Researcher: The target is a bacterial putative restriction endonuclease domain-containing protein.

Target sequence: MKPAFFPNYTVKDYEIWEGDWELIGGFPVAMSPAPVISHQYVNGAFFRHLDEQLENCAKCHPLQESDWRIYDDTVVRPDTVVVCYKPDKFLTKRPELIIEVLSPSTARLDETTKLELYQTEGVPYYILVDPTKLIAKVYQLKDGRYIKVNDFIDGQCPIELSDCAFELDFGLVFDRVRKALD

Starting minibinder: SSNEEQKQKFIAFLQQIREAAENMDPEDYRAMREEGEMSVILPGSEGDKYPLRSIEDVDRAIEIVRAAQ

Modeller: All structures and binding changes here are computed, and none has been checked by measurement.

Researcher: What happens with Q16M and G36M in the binder?

Modeller: Predicted affinity falls sharply. In the parent, Q16 on the first helix hydrogen-bonds to target T113 and E116, and loop residue G36 bonds through its backbone to target R108. The candidate has no reliable pose. Methionine cannot replace glutamine's polar bonds and may crowd the glycine site, but either edit could be responsible.

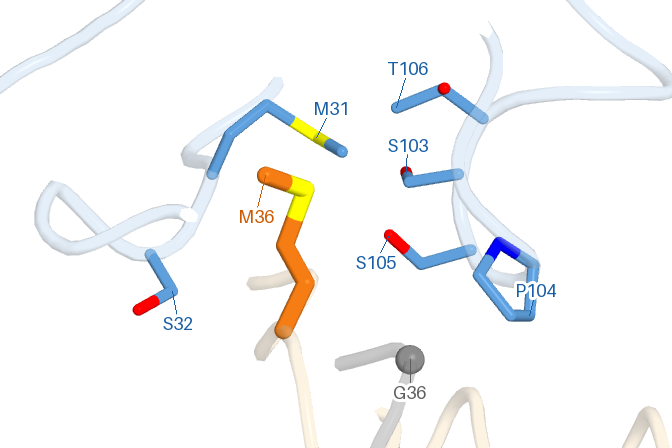
G36M near target M31, S32 and P104, with the old side chain gray, the new one orange and target residues blue. Here and below, any dashes link polar atoms that lie close in one sampled model; the text counts only contacts that most of the models share.

Researcher: What about N3E with M38I?

Modeller: That scores below the parent for predicted binding. Binder N3 only grazes target F6, while loop residue M38 rests against target V29, M31 and R108. Branched isoleucine may fit there less well than flexible methionine, though the pose is uncertain and the edits are not separated.

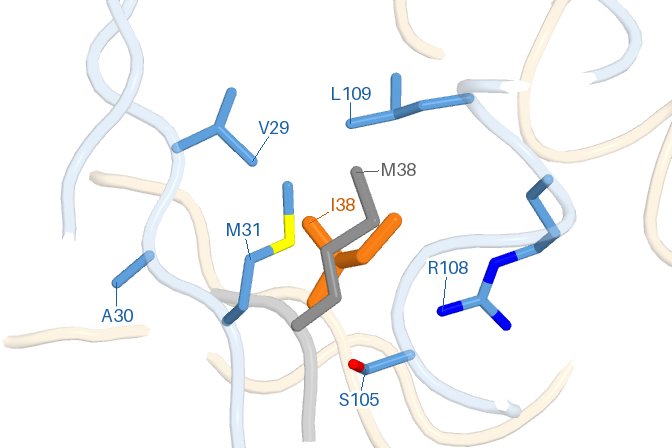
M38I with target V29, M31 and R108.

Researcher: And M38L with S39L?

Modeller: Computed binding goes down a long way, and the binder cannot be placed with confidence. In the parent, S39 pairs backbone to backbone with target A30, right beside the packing of binder M38. Leucines could disturb this close fit along the target's strand.

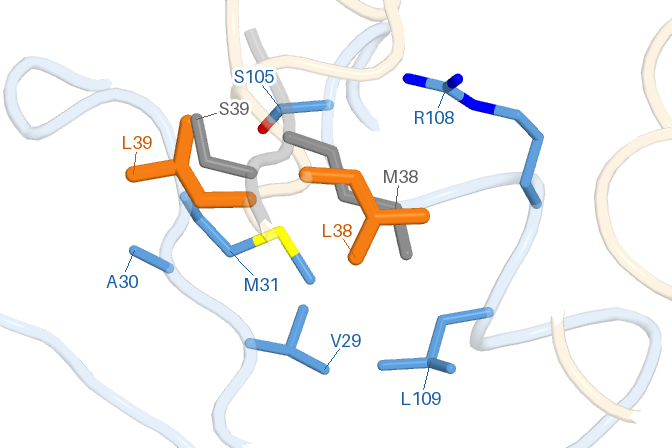
M38L and S39L overlaid on the parent's pose, near target V29, A30 and M31.

Researcher: How does K9H fare alone?

Modeller: Predicted affinity is much lower. Binder K9, on the first helix, lies against target F27. Lysine's long chain can cover an aromatic ring in a way the shorter histidine may not, but without a dependable pose that remains a guess.

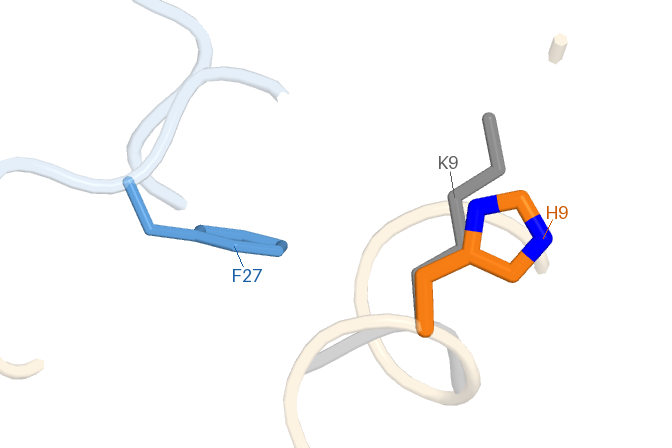
K9H overlaid on the parent's pose, beside target F27.

Researcher: What does A20G do?

Modeller: Predicted affinity rises, and this candidate becomes the parent. Binder A20 packed against target R108, whereas glycine only brushes R108 and T112. Meanwhile, binder A21 gains packing on target R108, and binder F13 on target T113. Removing the methyl group may let the first helix settle more snugly.

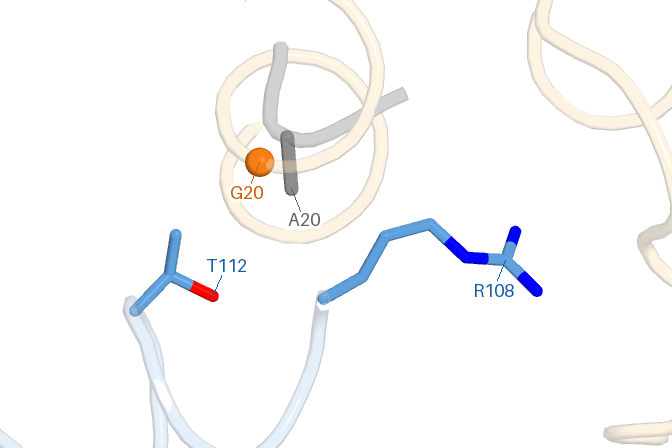
A20G with target R108 and T112.

Researcher: Next, D28F with I41L?

Modeller: The pair is computed to be unfavorable. Binder D28, on the second helix, sits near the like-charged target D130 but forms a salt bridge with target K133. Phenylalanine gives up both for packing on target L102, S103, P104 and A107. In the binder's loop, leucine keeps I41's contacts with target W21 and P28. The lost bridge may outweigh the new packing, although leucine's shape could also matter.

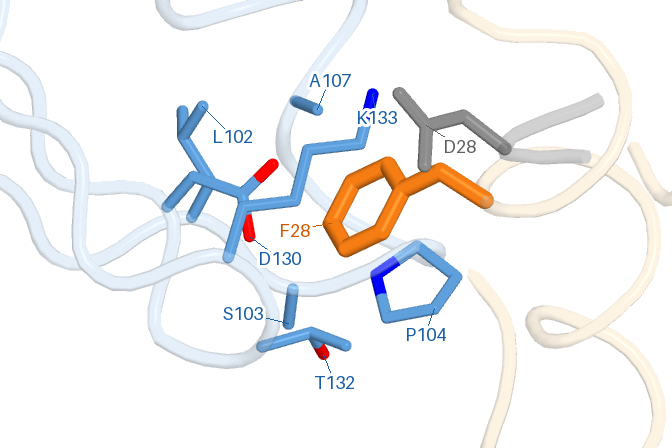
D28F with target P104, A107, D130 and K133.

Researcher: What comes of Q6R and F10M?

Modeller: Computed binding goes up, so both edits are carried forward. On the first helix, R6 does what glutamine did: it packs on target F6, N8 and F27, and hydrogen-bonds to N8 and the backbone of P7 and G25. Binder M10 keeps phenylalanine's contact with target F27 but loses P7. Binder E37 gains a backbone hydrogen bond to target S32. These small shifts do not clearly explain the gain.

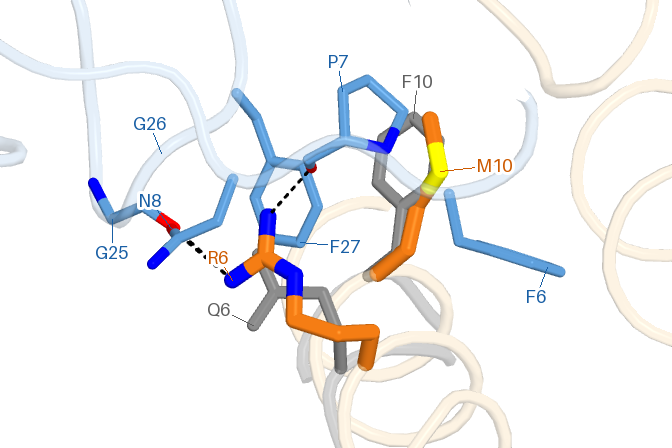
Q6R and F10M with target F6, P7, N8, G25 and F27.

Researcher: And P43R?

Modeller: It scores far below the parent in predicted binding. Binder P43 sits in a loop against target F6, and the candidate has no trustworthy pose. Proline probably offers both a fixed loop shape and a compact nonpolar surface, which arginine would take away.

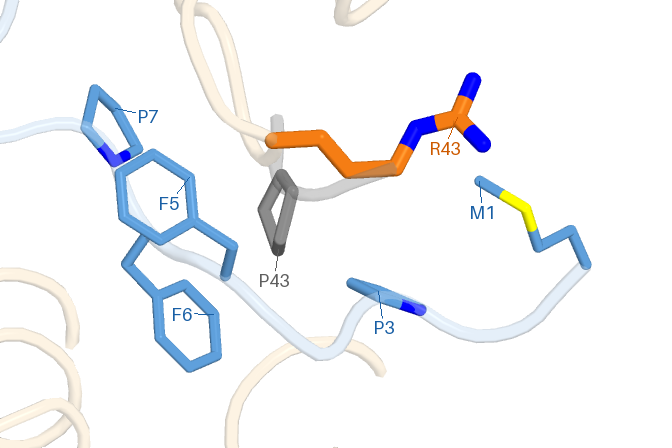
P43R with target F5, F6 and P7.

Researcher: How about Q16R with A21D?

Modeller: Predicted affinity is higher, and this is the new parent. Binder R16 trades glutamine's hydrogen bonds to target T112, T113 and E116 for a salt bridge with E116. Where alanine now made only slight contact, binder D21 packs on target R108 and forms a salt bridge with it. Binder M32 gains packing on target P104, while binder F13 loses target T113. Matching opposite charges along the first helix plausibly helps, though this candidate cannot divide the credit.

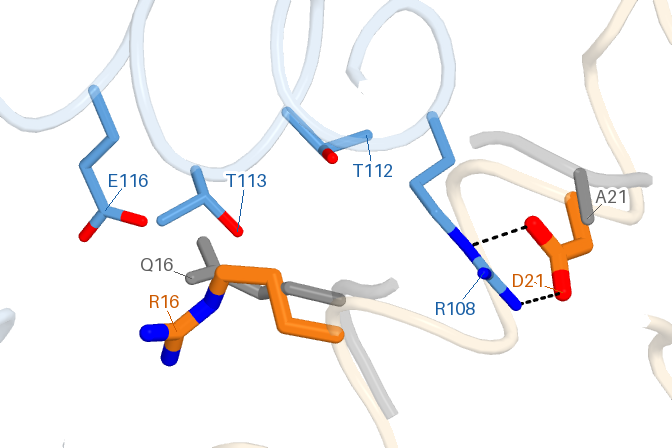
Q16R and A21D with target R108 and E116.

Researcher: What about E37Q and P43K?

Modeller: Predicted affinity falls steeply. Binder E37 only skimmed the target around S32, and glutamine now hydrogen-bonds to that residue. Lysine at binder position 43 contacts target F5 instead of F6. Elsewhere, binder I17, D21 and M24 all lose their packing on target R108. As with P43R, replacing the proline may shift the binder, although E37Q could contribute.

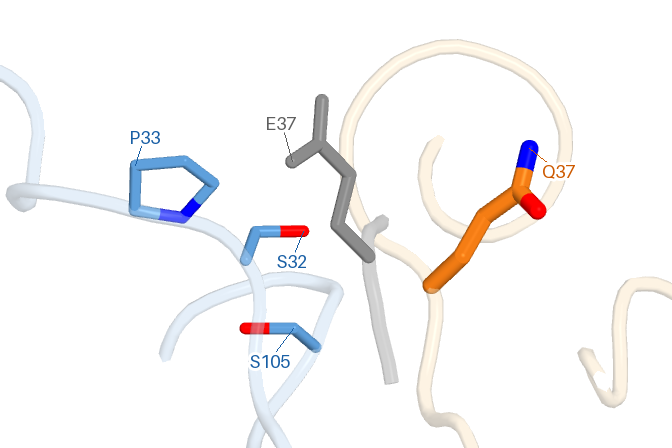
E37Q with target S32, P33 and S105.

Researcher: And K7N with L52F?

Modeller: This is computed to be strongly unfavorable, with no well-defined pose. In the parent, K7 on the first helix packs on target F6, and loop residue L52 bonds through its backbone to target R108. Asparagine offers less nonpolar surface, and phenylalanine might displace that backbone, but neither is examined alone.

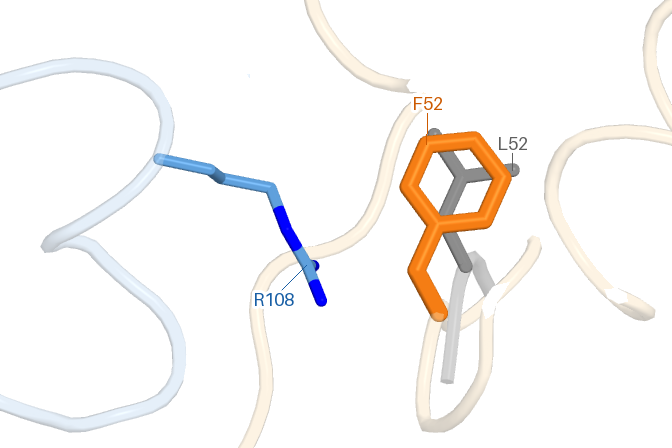
L52F beside target R108.

Researcher: What do K9F and E35H give?

Modeller: Computed binding goes down substantially. Binder F9 contacts target I24 and G25, where lysine lay on F27. On the second helix, H35 gives up glutamate's packing on target P104 and just grazes P33. Binder F13 and L14 gain some packing, but binder R6 loses target F27 and its bonds to the P7 and G25 backbone. A ring at position 9 may push the helix out of place, which would also fit K9H.

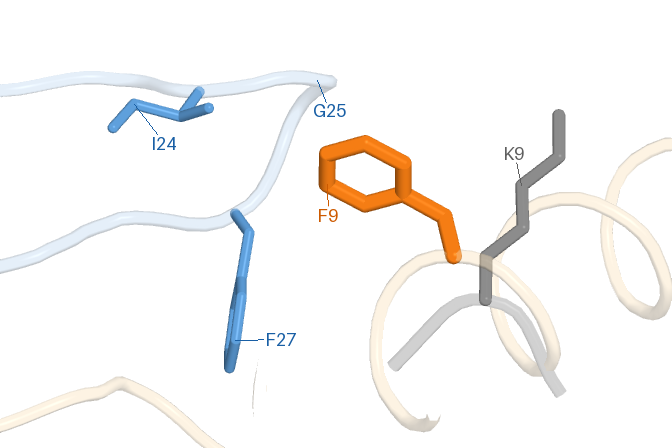
K9F with target I24, G25 and F27.

Researcher: What happens with R6K?

Modeller: Predicted affinity is lower. Lysine keeps the charge and the packing on target F6, but loses the other packing and the hydrogen bonds to target P7, N8 and G25. Glutamine and arginine both made those bonds, so a flat end group with several hydrogen-bond donors seems to matter more here than charge.

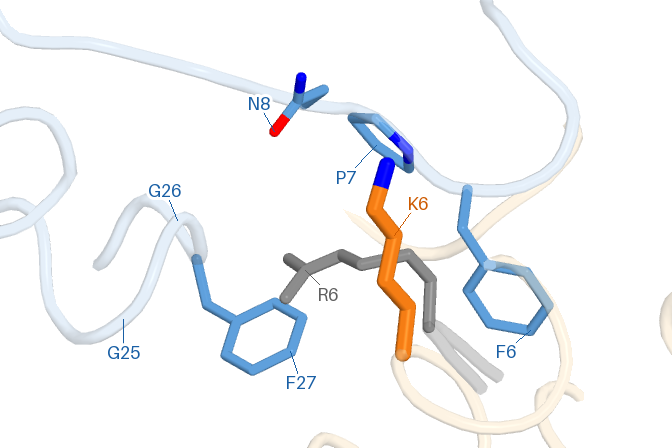
R6K with target F6, P7, N8 and G25.

Researcher: And S39D with K49A?

Modeller: The candidate scores well below the parent for predicted binding. Binder D39 retains the backbone bond to target A30. Loop residue K49 packed on target W21 and A30, but alanine hardly reaches W21. Farther away, binder R6 loses its bond to target N8, and binder D21 and E35 lose packing. Uncovering the tryptophan is a plausible cost, though the added negative charge may also count.

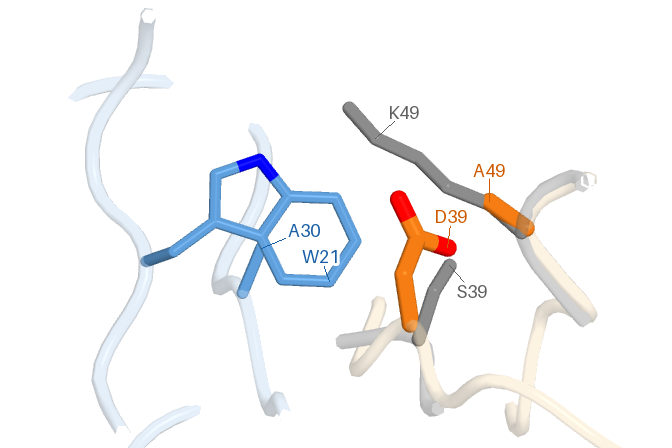
S39D and K49A with target W21 and A30.

Researcher: How do I17L and G20I fare?

Modeller: Predicted affinity falls. Binder I17 packed on target R108 and L109, which leucine only brushes. Binder I20 packs on target T112, yet binder F13 loses target I24 and V29, and binder D21 loses its packing on R108. Bulk at position 20 may prop the helix away, consistent with the gain from A20G, but I17L could share the blame.

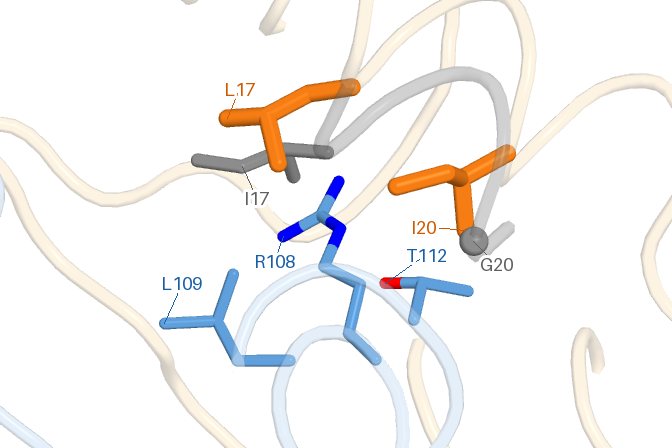
I17L and G20I with target R108, L109 and T112.

Researcher: What about D21R?

Modeller: Computed binding goes down sharply. The salt bridge and packing with target R108 disappear, and binder R21 merely skims target S105. Despite new contacts from binder F13, R16 and P43, binder R6 loses its hydrogen bonds to target P7, N8 and G25. Repulsion from R108 probably shifts the whole helix.

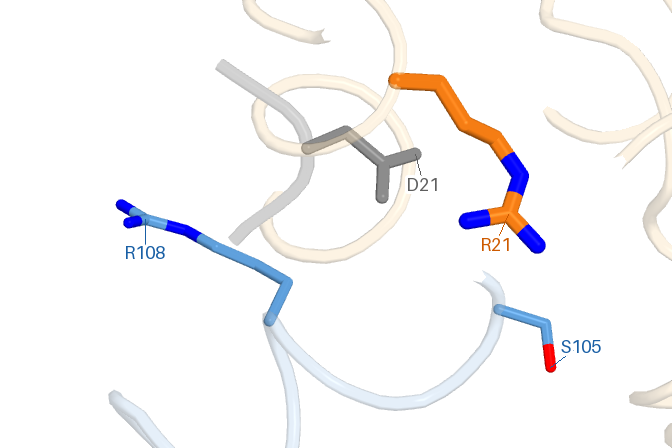
D21R with target S105 and R108.

Researcher: Which design is best overall?

Modeller: The candidate that added Q16R and A21D. It also carries A20G, Q6R and F10M, has a confidently modelled interface, and is predicted to bind far better than the start.

Final sequence: SSNEERKQKMIAFLQRIREGDENMDPEDYRAMREEGEMSVILPGSEGDKYPLRSIEDVDRAIEIVRAAQ

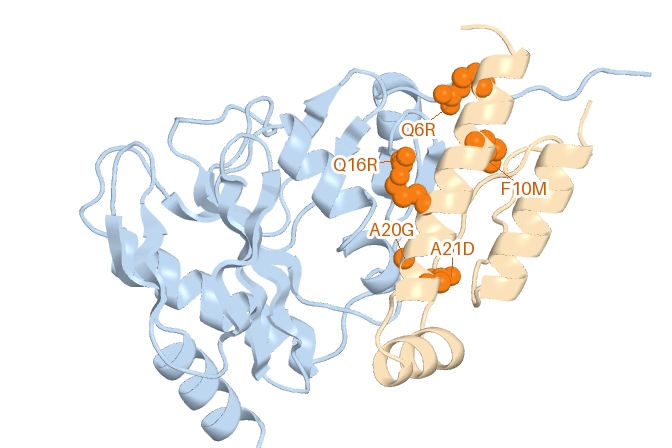
The final complex, with the target pale blue, the binder pale orange and side chains that differ from the start as orange spheres.

Researcher: What does this target want from a binder?

Modeller: The predictions favor a first helix anchored at both ends. At one end, binder position 6 needs a versatile hydrogen-bond donor, such as arginine or glutamine, for target P7, N8 and G25, while binder K7, K9, M10 and F13 cover the patch around target F6 and F27. Toward the other, they favor arginine at binder position 16 facing target E116, isoleucine at 17, glycine at 20, and aspartate at 21 facing target R108.

Beyond that helix, they favor keeping binder M38 against target V29, the S39 backbone paired with target A30, P43 on target F6, and K49 on target W21, although much of that evidence comes from paired edits. They disfavor lysine at binder position 6, rings at 9, long basic residues at 43, a positive charge at 21 and, more tentatively, bulk at 20.